Biochemist: The target is gamma-L-glutamyl-butirosin B gamma-glutamyl cyclotransferase from Planctomycetaceae: MFMNKRLPLFVFGTLRRGEVNHHYLAGRYERMIPATLAEYAVVDELMIDRVPGEKVSGELYFLRTDIYDDTMRHCDDLEEIPPGEIKGEWYERREVVVDTAEGEVTAWAYVAPD

The starting nanobody, numbered sequentially, is: AVQLQASGGGFVQPGGSLRLSCAASGFIEGDLTSNWFRQAPGKEREFVSEIFLKSGSTYYADSVKGRFTISRDNSKNTVYLQMNSLRAEDTATYYCAKGGRRFGGSAAEEYWGQGTQVTVSS

Computed backbone of the complex, before any changes:
Amino acid sequence: MFMNKRLPLFVFGTLRRGEVNHHYLAGRYERMIPATLAEYAVVDELMIDRVPGEKVSGELYFLRTDIYDDTMRHCDDLEEIPPGEIKGEWYERREVVVDTAEGEVTAWAYVAPD
Amino acid sequence: AVQLQASGGGFVQPGGSLRLSCAASGFIEGDLTSNWFRQAPGKEREFVSEIFLKSGSTYYADSVKGRFTISRDNSKNTVYLQMNSLRAEDTATYYCAKGGRRFGGSAAEEYWGQGTQVTVSS
Repeated sequence: MFMNKRLPLFVFGTLRRGEVNHHYLAGRYERMIPATLAEYAVVDELMIDRVPGEKVSGELYFLRTDIYDDTMRHCDDLEEIPPGEIKGEWYERREVVVDTAEGEVTAWAYVAPD
Repeated sequence: AVQLQASGGGFVQPGGSLRLSCAASGFIEGDLTSNWFRQAPGKEREFVSEIFLKSGSTYYADSVKGRFTISRDNSKNTVYLQMNSLRAEDTATYYCAKGGRRFGGSAAEEYWGQGTQVTVSS
């Protein structure tokens, strides 16, 4: 089961700092840095999908390890991904590589399902 | 349009209990969550609790976990917040909110009721 990896979380939408759902992450991460996800674009205000040559700017969250699973479960509920699953009706939680000022980082992201 | 009515606030001594209610009228497309937030004077609004309306999953801010319980009555379209072991720092205006889901994305729409004042003082 590869979905148990405790990767940092890349967010581009309502989970970002200052956005309506940020309370899912506030107080639950050790650090956040800006990040860019290449080869993706926003395709519906609240969704990203693969688009060659495009990129999505966002934030990369290194979640508190003592509550990592609880925090990710809460985010999965928001994206309607069932417990024990990686894919729901609307979103897939996918391993992606994001670019940061510190280099490339493998992260979870919620993207349009294949 | 959705209208939310928060009620049940009041004055209570430390250690006491209150039960807040949030009744909703109107229709929300893609009704996903009901939430409680609070705001004390001079502070930013903070998350208190959330219930996912389909699954019944509940979430709480660390500061209230174990003392507050969110619940719902589907037949009355009403969400409750049972507040026990109240402390002075729980003094705030409490707001209920509902989040809806738009097609193809995470819910971003919020509907807010008027707040109800909770004051915990000796």

Structural biologist: All structures and binding changes here come from a prediction model and its rating of each interface, not from measurement.

Biochemist: The first trial makes E50Q and R101W in the nanobody. What happens?

Structural biologist: The pair is predicted to bind far worse, so the start remains the parent. There, Glu50 in CDR2 hydrogen-bonds to the target's Tyr24 and His74, while Arg101 in CDR3 forms a salt bridge with target Glu80 and rests against Trp90. The variant cannot be placed reliably, and losing either charge could be responsible.

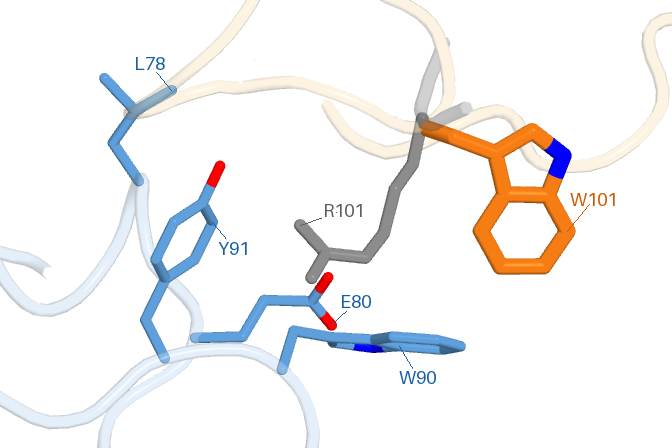
R101W overlaid on the parent's pose near target Glu80 and Trp90, with the old side chain gray, the new one orange and target residues blue. Each close-up shows one of several predicted models, with close polar atoms joined by dashes; the description keeps to bonds found in a majority of the models.

Biochemist: What about F103A, in CDR3?

Structural biologist: Predicted binding is about the same, and the parent stays. Phe103 lies against the target's Trp90, whereas alanine makes no lasting contact, so that aromatic pairing appears dispensable.

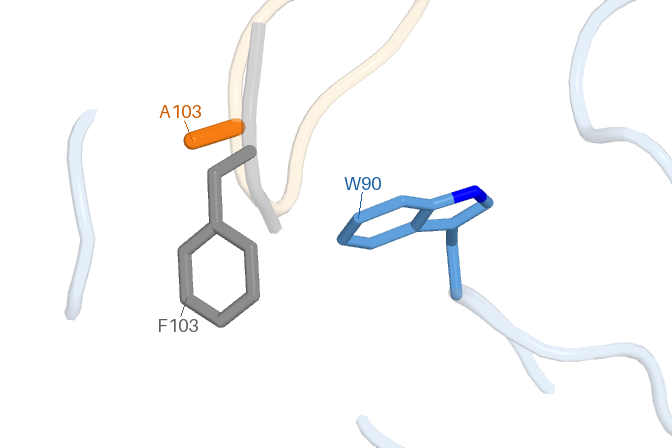
F103A beside target Trp90.

Biochemist: And F52M, Y59D and E110Y together?

Structural biologist: They underperform badly in silico, with no dependable bound arrangement. The parent's CDR2 rings, Phe52 and Tyr59, cover His74 and Asp77 on a target helix, and its Glu110 touches target Val20. Aspartate at 59 might repel Asp77, but the three effects cannot be separated.

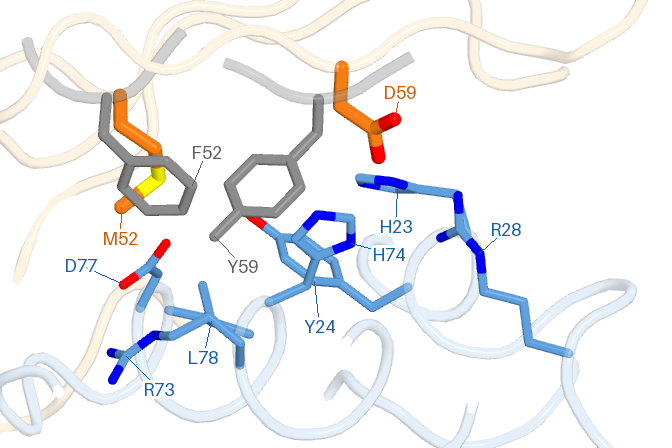
F52M and Y59D with target Tyr24, His74, Asp77 and Leu78.

Biochemist: How do G99K, F103A and E110Y fare?

Structural biologist: This CDR3 set is predicted to bind better and becomes the parent. Gly99 has no stable partner, but Lys99 reaches far enough to hydrogen-bond to the target's Asn21 and Tyr24 and lie against Leu78. Tyr110 trades glutamate's contact with target Val20 for a hydrogen bond to Asn21. Since F103A alone is neutral, the gain probably comes from one or both of the others.

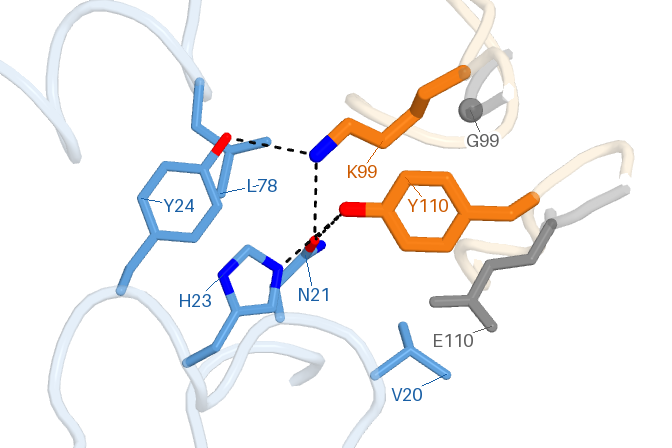
E110Y and G99K with target Val20, Asn21, Tyr24 and Leu78.

Biochemist: What do L32R and F52Y do?

Structural biologist: They are computed to be strongly unfavorable. In CDR1, Arg32 keeps leucine's contact with target Glu80, adding a salt bridge to it and a hydrogen bond to the Leu78 backbone. Tyr52 bonds to target Tyr24 but gives up phenylalanine's contacts with His74 and Leu78, and the binder's Lys99 loses its bond to target Asn21. The new polar links may not repay the lost packing.

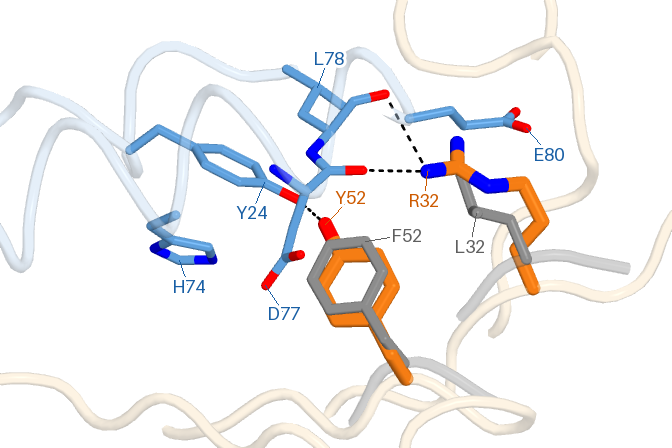
F52Y and L32R with target Tyr24, His74, Leu78 and Glu80.

Biochemist: What is the result for S57G with G105I?

Structural biologist: The pair is superior by the score and is carried forward. Binder position 57 only grazes target Asp77 either way. In CDR3, Ile105 replaces glycine's backbone bond to target Tyr91 with packing against Asp44 and Leu46, the latter a natural partner for a hydrophobic side chain. The binder's Lys54, Ser55 and Ala103 also pick up target Glu80, Asp77 and Trp90, respectively, while its Tyr110 loses the Asn21 bond. Neither mutation can take sole credit.

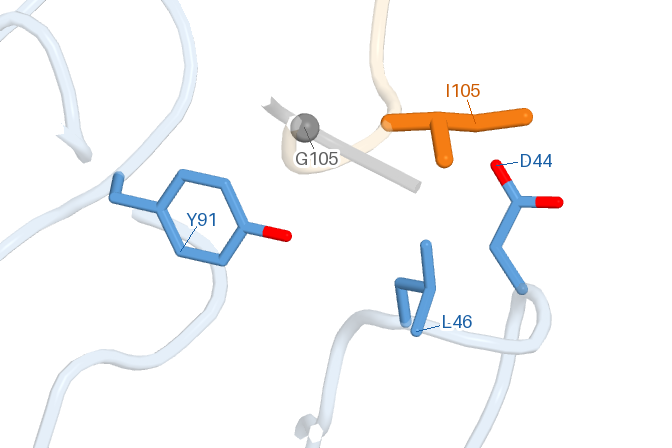
G105I with target Asp44, Leu46 and Tyr91.

Biochemist: How about F52R and S106V?

Structural biologist: These are expected to hurt greatly, and no trustworthy complex emerges. The parent's Phe52 sits among target Tyr24, His74, Asp77 and Leu78, and its Ser106 meets target Tyr91 through packing and a backbone hydrogen bond. Arginine may suit that partly nonpolar site poorly, or branched valine may disturb CDR3.

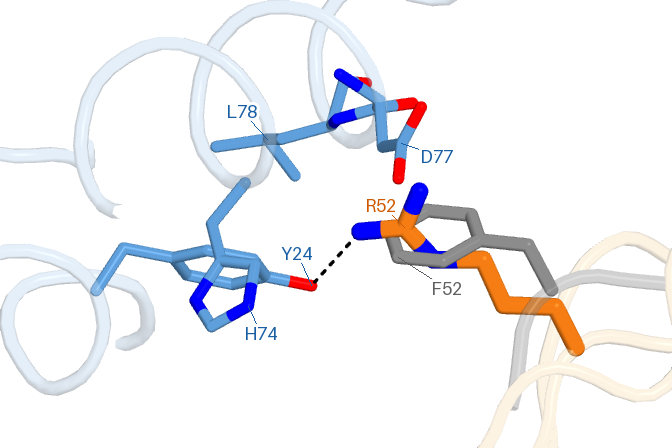
F52R among target Tyr24, His74, Asp77 and Leu78.

Biochemist: The next trial combines Y59N, R101L and A107D.

Structural biologist: It is far inferior by the score, and its placement is uncertain. In the parent, Tyr59 hydrogen-bonds to target Asp77 and the Arg73 backbone, Arg101 pairs with target Glu80, and Ala107 makes a backbone bond to target Asn21. Asparagine lacks tyrosine's reach, leucine cannot form a salt bridge, and aspartate adds a charge, so any could contribute.

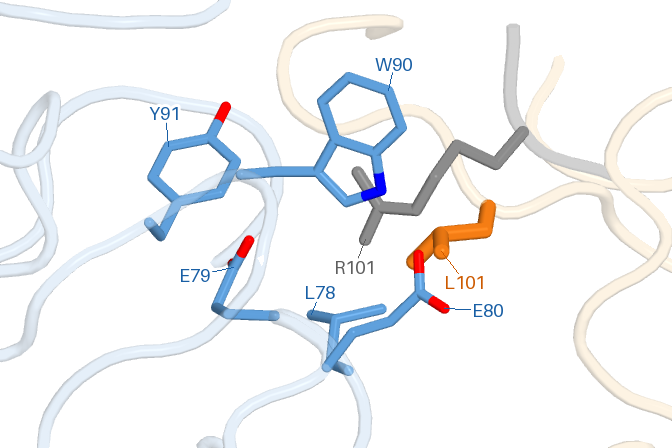
R101L overlaid on the parent's pose near target Leu78, Glu80 and Trp90.

Biochemist: And L32V with F52R?

Structural biologist: Predicted binding is much worse, with no reliable geometry to inspect. Valine shortens the side chain that touches target Glu80, and arginine replaces the ring against target His74 and Leu78. F52R is common to two large losses, which casts suspicion on it without isolating it.

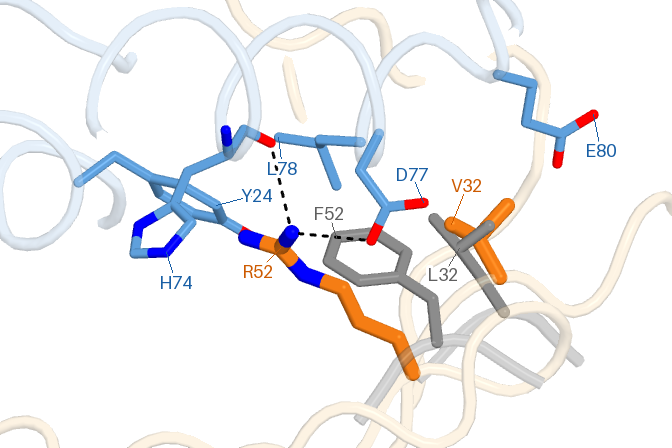
F52R and L32V with target Tyr24, His74, Leu78 and Glu80.

Biochemist: What does T33S do by itself?

Structural biologist: It outperforms the parent in silico and is kept. Neither threonine nor serine at this CDR1 position holds a contact with the target. Elsewhere, binder Ser55 gains target Pro83 and Tyr110 regains its bond to target Asn21. The binder also loses Glu50's packing against Tyr24, Lys54's salt bridge to Glu80 and Lys99's bond to Asn21. These mixed shifts do not explain the gain.

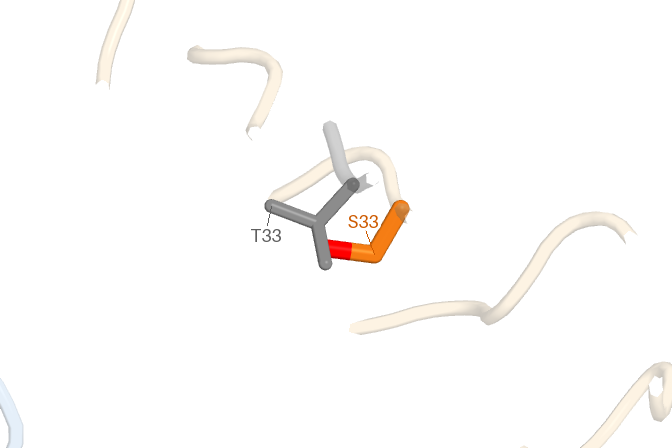
T33S, with no target residue near enough to draw.

Biochemist: How do L32Q, G57S and Y110I compare with that parent?

Structural biologist: They are computed to be unfavorable. Gln32 exchanges leucine's packing for hydrogen bonds to target Glu80 and the Leu78 backbone, and Ser57, like glycine, only brushes target Asp77. Ile110 still touches target Val20 but cannot make tyrosine's bond to Asn21, although binder Lys99 recovers its own. The cost cannot be assigned to one mutation.

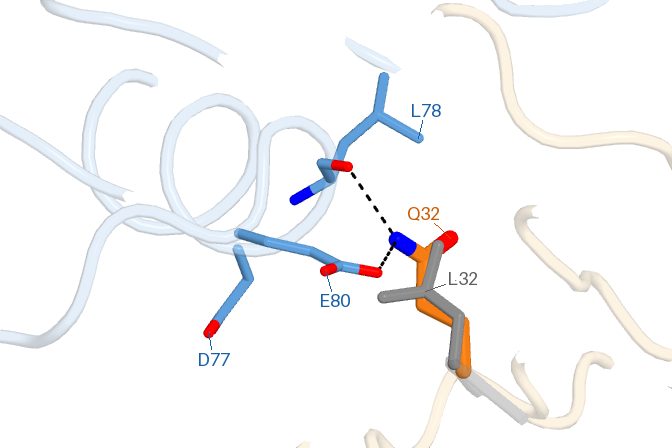
L32Q with target Asp77, Leu78 and Glu80.

Biochemist: What about S55N, S106N and Y110T?

Structural biologist: That variant is predicted to bind worse. Asn55 retains the bond to target Asp77 but loses Pro83. Asn106 trades a bond to the target's Asp44 backbone for contact with Met47 and Tyr91, and the smaller Thr110 scarcely reaches target Val20 and Asn21. Binder Lys99 also stops bonding to target Tyr24, so lost hydrogen bonds may outweigh the new packing.

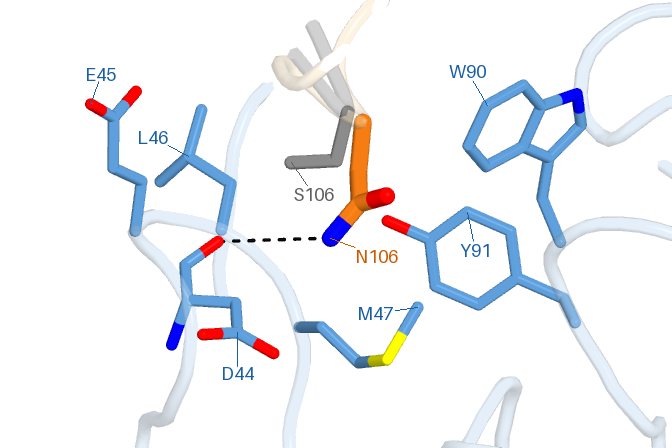
S106N with target Asp44, Met47 and Tyr91.

Biochemist: And R101H alone?

Structural biologist: It is about level by the score, so arginine stays. Histidine gives up the salt bridge to target Glu80 and the bond to the Leu78 backbone, yet hydrogen-bonds to Glu80 and still touches Trp90. A polar partner for Glu80 may be enough.

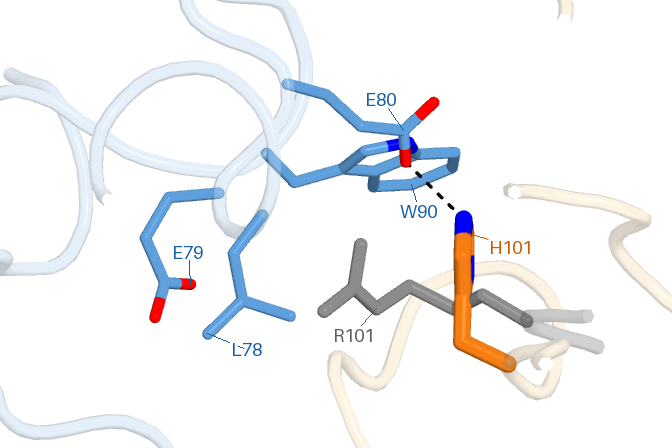
R101H with target Leu78, Glu80 and Trp90.

Biochemist: What comes of F52M with K99F?

Structural biologist: The pair underperforms in silico. Met52 keeps only Asp77 from phenylalanine's target contacts, losing His74 and Leu78. Phe99 leans on target Leu78 in place of lysine's bond to Tyr24. A flexible chain at 52 may cover the helix less well than a flat ring, though either mutation could be responsible.

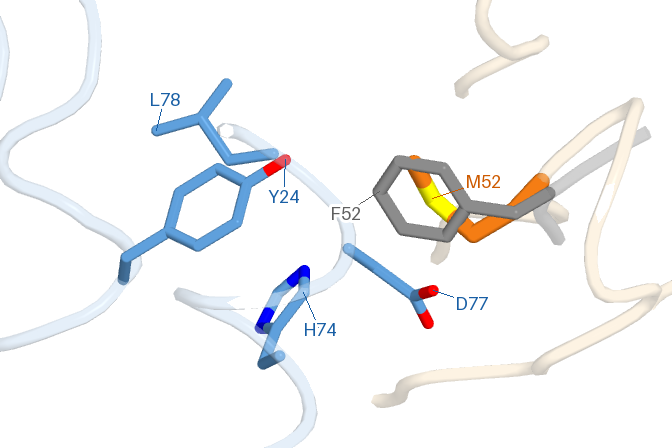
F52M with target Tyr24, His74, Asp77 and Leu78.

Biochemist: And K99F with A103G?

Structural biologist: Computed binding is essentially unchanged, and the parent stands. Phe99 again swaps the bond to target Tyr24 for contact with Leu78, while Gly103 loses a faint touch on target Trp90. Hydrophobic contact may compensate at 99, which points to F52M as the likelier cost in the previous trial.

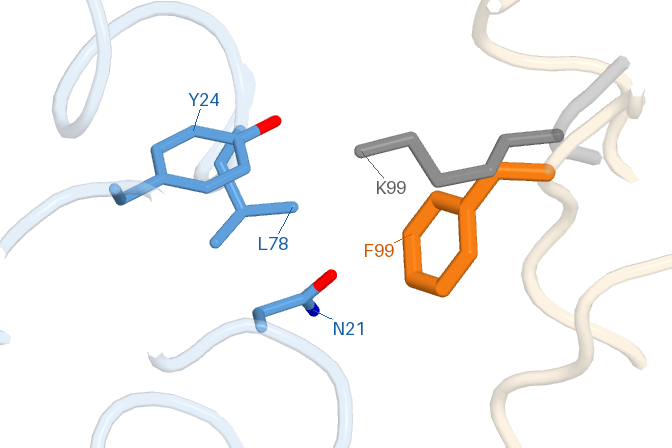
K99F with target Asn21, Tyr24 and Leu78.

Biochemist: What if K99F comes with Y59N?

Structural biologist: That combination is expected to hurt severely, and the model finds no convincing fit. The parent's Tyr59 spans target Arg73, His74 and Asp77, and its Lys99 bonds to target Tyr24. Since K99F is tolerated alongside A103G, losing tyrosine's ring and hydroxyl is the more probable cause.

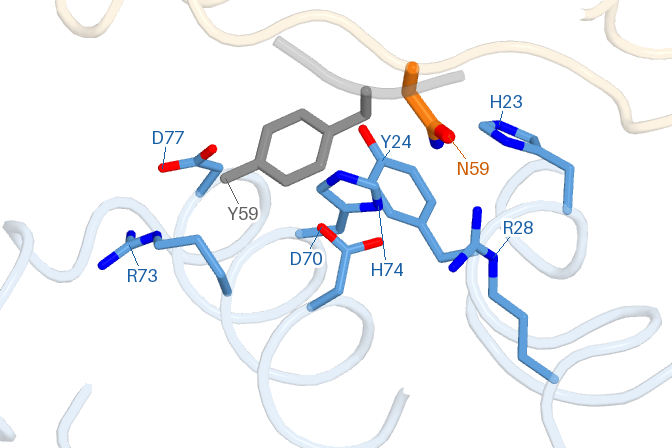
Y59N with target Arg73, His74 and Asp77.

Biochemist: How do F52W, Y59V and R101N turn out?

Structural biologist: By the score they are far inferior, and their contacts cannot be trusted. Tryptophan may crowd Phe52's site on the target helix, valine lacks Tyr59's hydrogen-bonding group, and asparagine removes Arg101's charge beside target Glu80. Their separate shares are unknown.

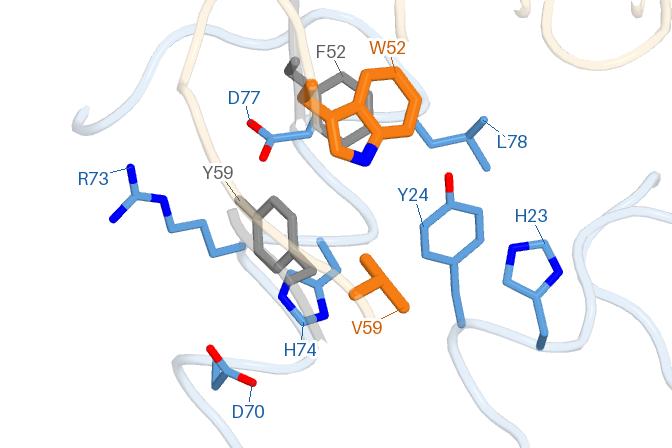
F52W and Y59V with target Arg73, His74, Asp77 and Leu78.

Biochemist: What about G104T?

Structural biologist: It makes no appreciable difference in silico and is not kept. Gly104 in CDR3 only skims the target's Asp44 and Trp90, and threonine finds no consistent partner, so this position seems peripheral.

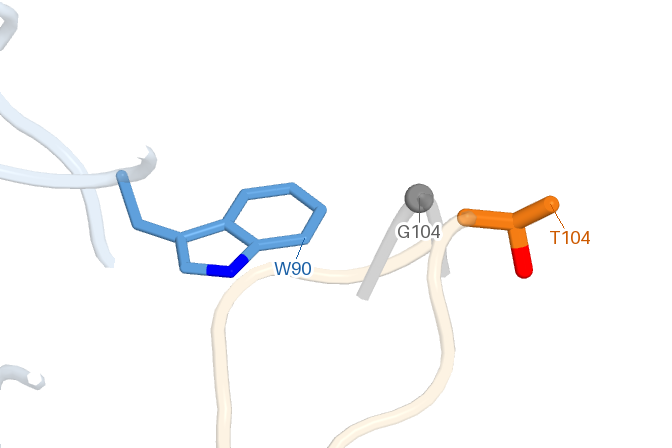
G104T near target Trp90.

Biochemist: Which design ranks highest overall?

Structural biologist: The one carrying T33S, S57G, G99K, F103A, G105I and E110Y, which is predicted to bind far better than the start, with a confidently modelled interface: AVQLQASGGGFVQPGGSLRLSCAASGFIEGDLSSNWFRQAPGKEREFVSEIFLKSGGTYYADSVKGRFTISRDNSKNTVYLQMNSLRAEDTATYYCAKKGRRAGISAAEYYWGQGTQVTVSS

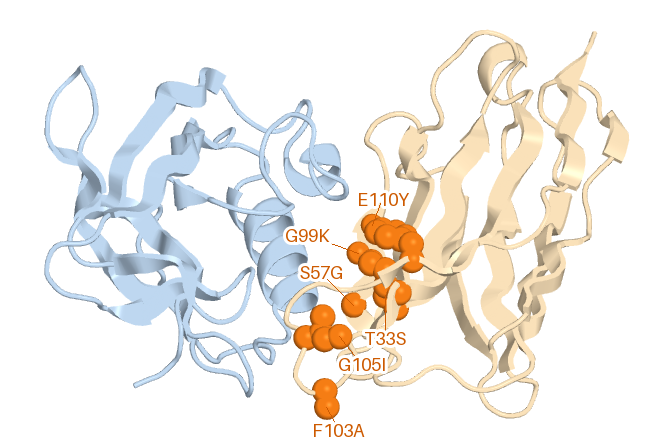
The whole final complex, with the target pale blue, the binder pale orange and side chains that differ from the start as orange spheres.

Biochemist: So what does this target want from a binder?

Structural biologist: The predictions favor Phe52 and Tyr59 against the target helix that carries Arg73, His74, Asp77 and Leu78: a plain ring at 52, and a hydrogen-bonding ring at 59. Around them, binder Glu50 bonds to target Tyr24 and His74, Ser55 to target Asp77, and Leu32 touches target Glu80. The framework's Phe37 and Phe47 meet target His23, and its Asp62 and Lys65 form salt bridges, though no trial tests these.

In CDR3, they favor a large side chain at 99 that reaches target Tyr24 or Leu78, arginine or histidine at 101 for target Glu80, and tyrosine at 110 by target Val20 and Asn21. Binder positions 103 and 104 look tolerant. Serine is preferred to threonine at 33, and Gly57 and Ile105 are favored as a pair.

Above all, they argue against replacing Phe52 or Tyr59. Every variant that does so ranks lower, although each also carries other mutations.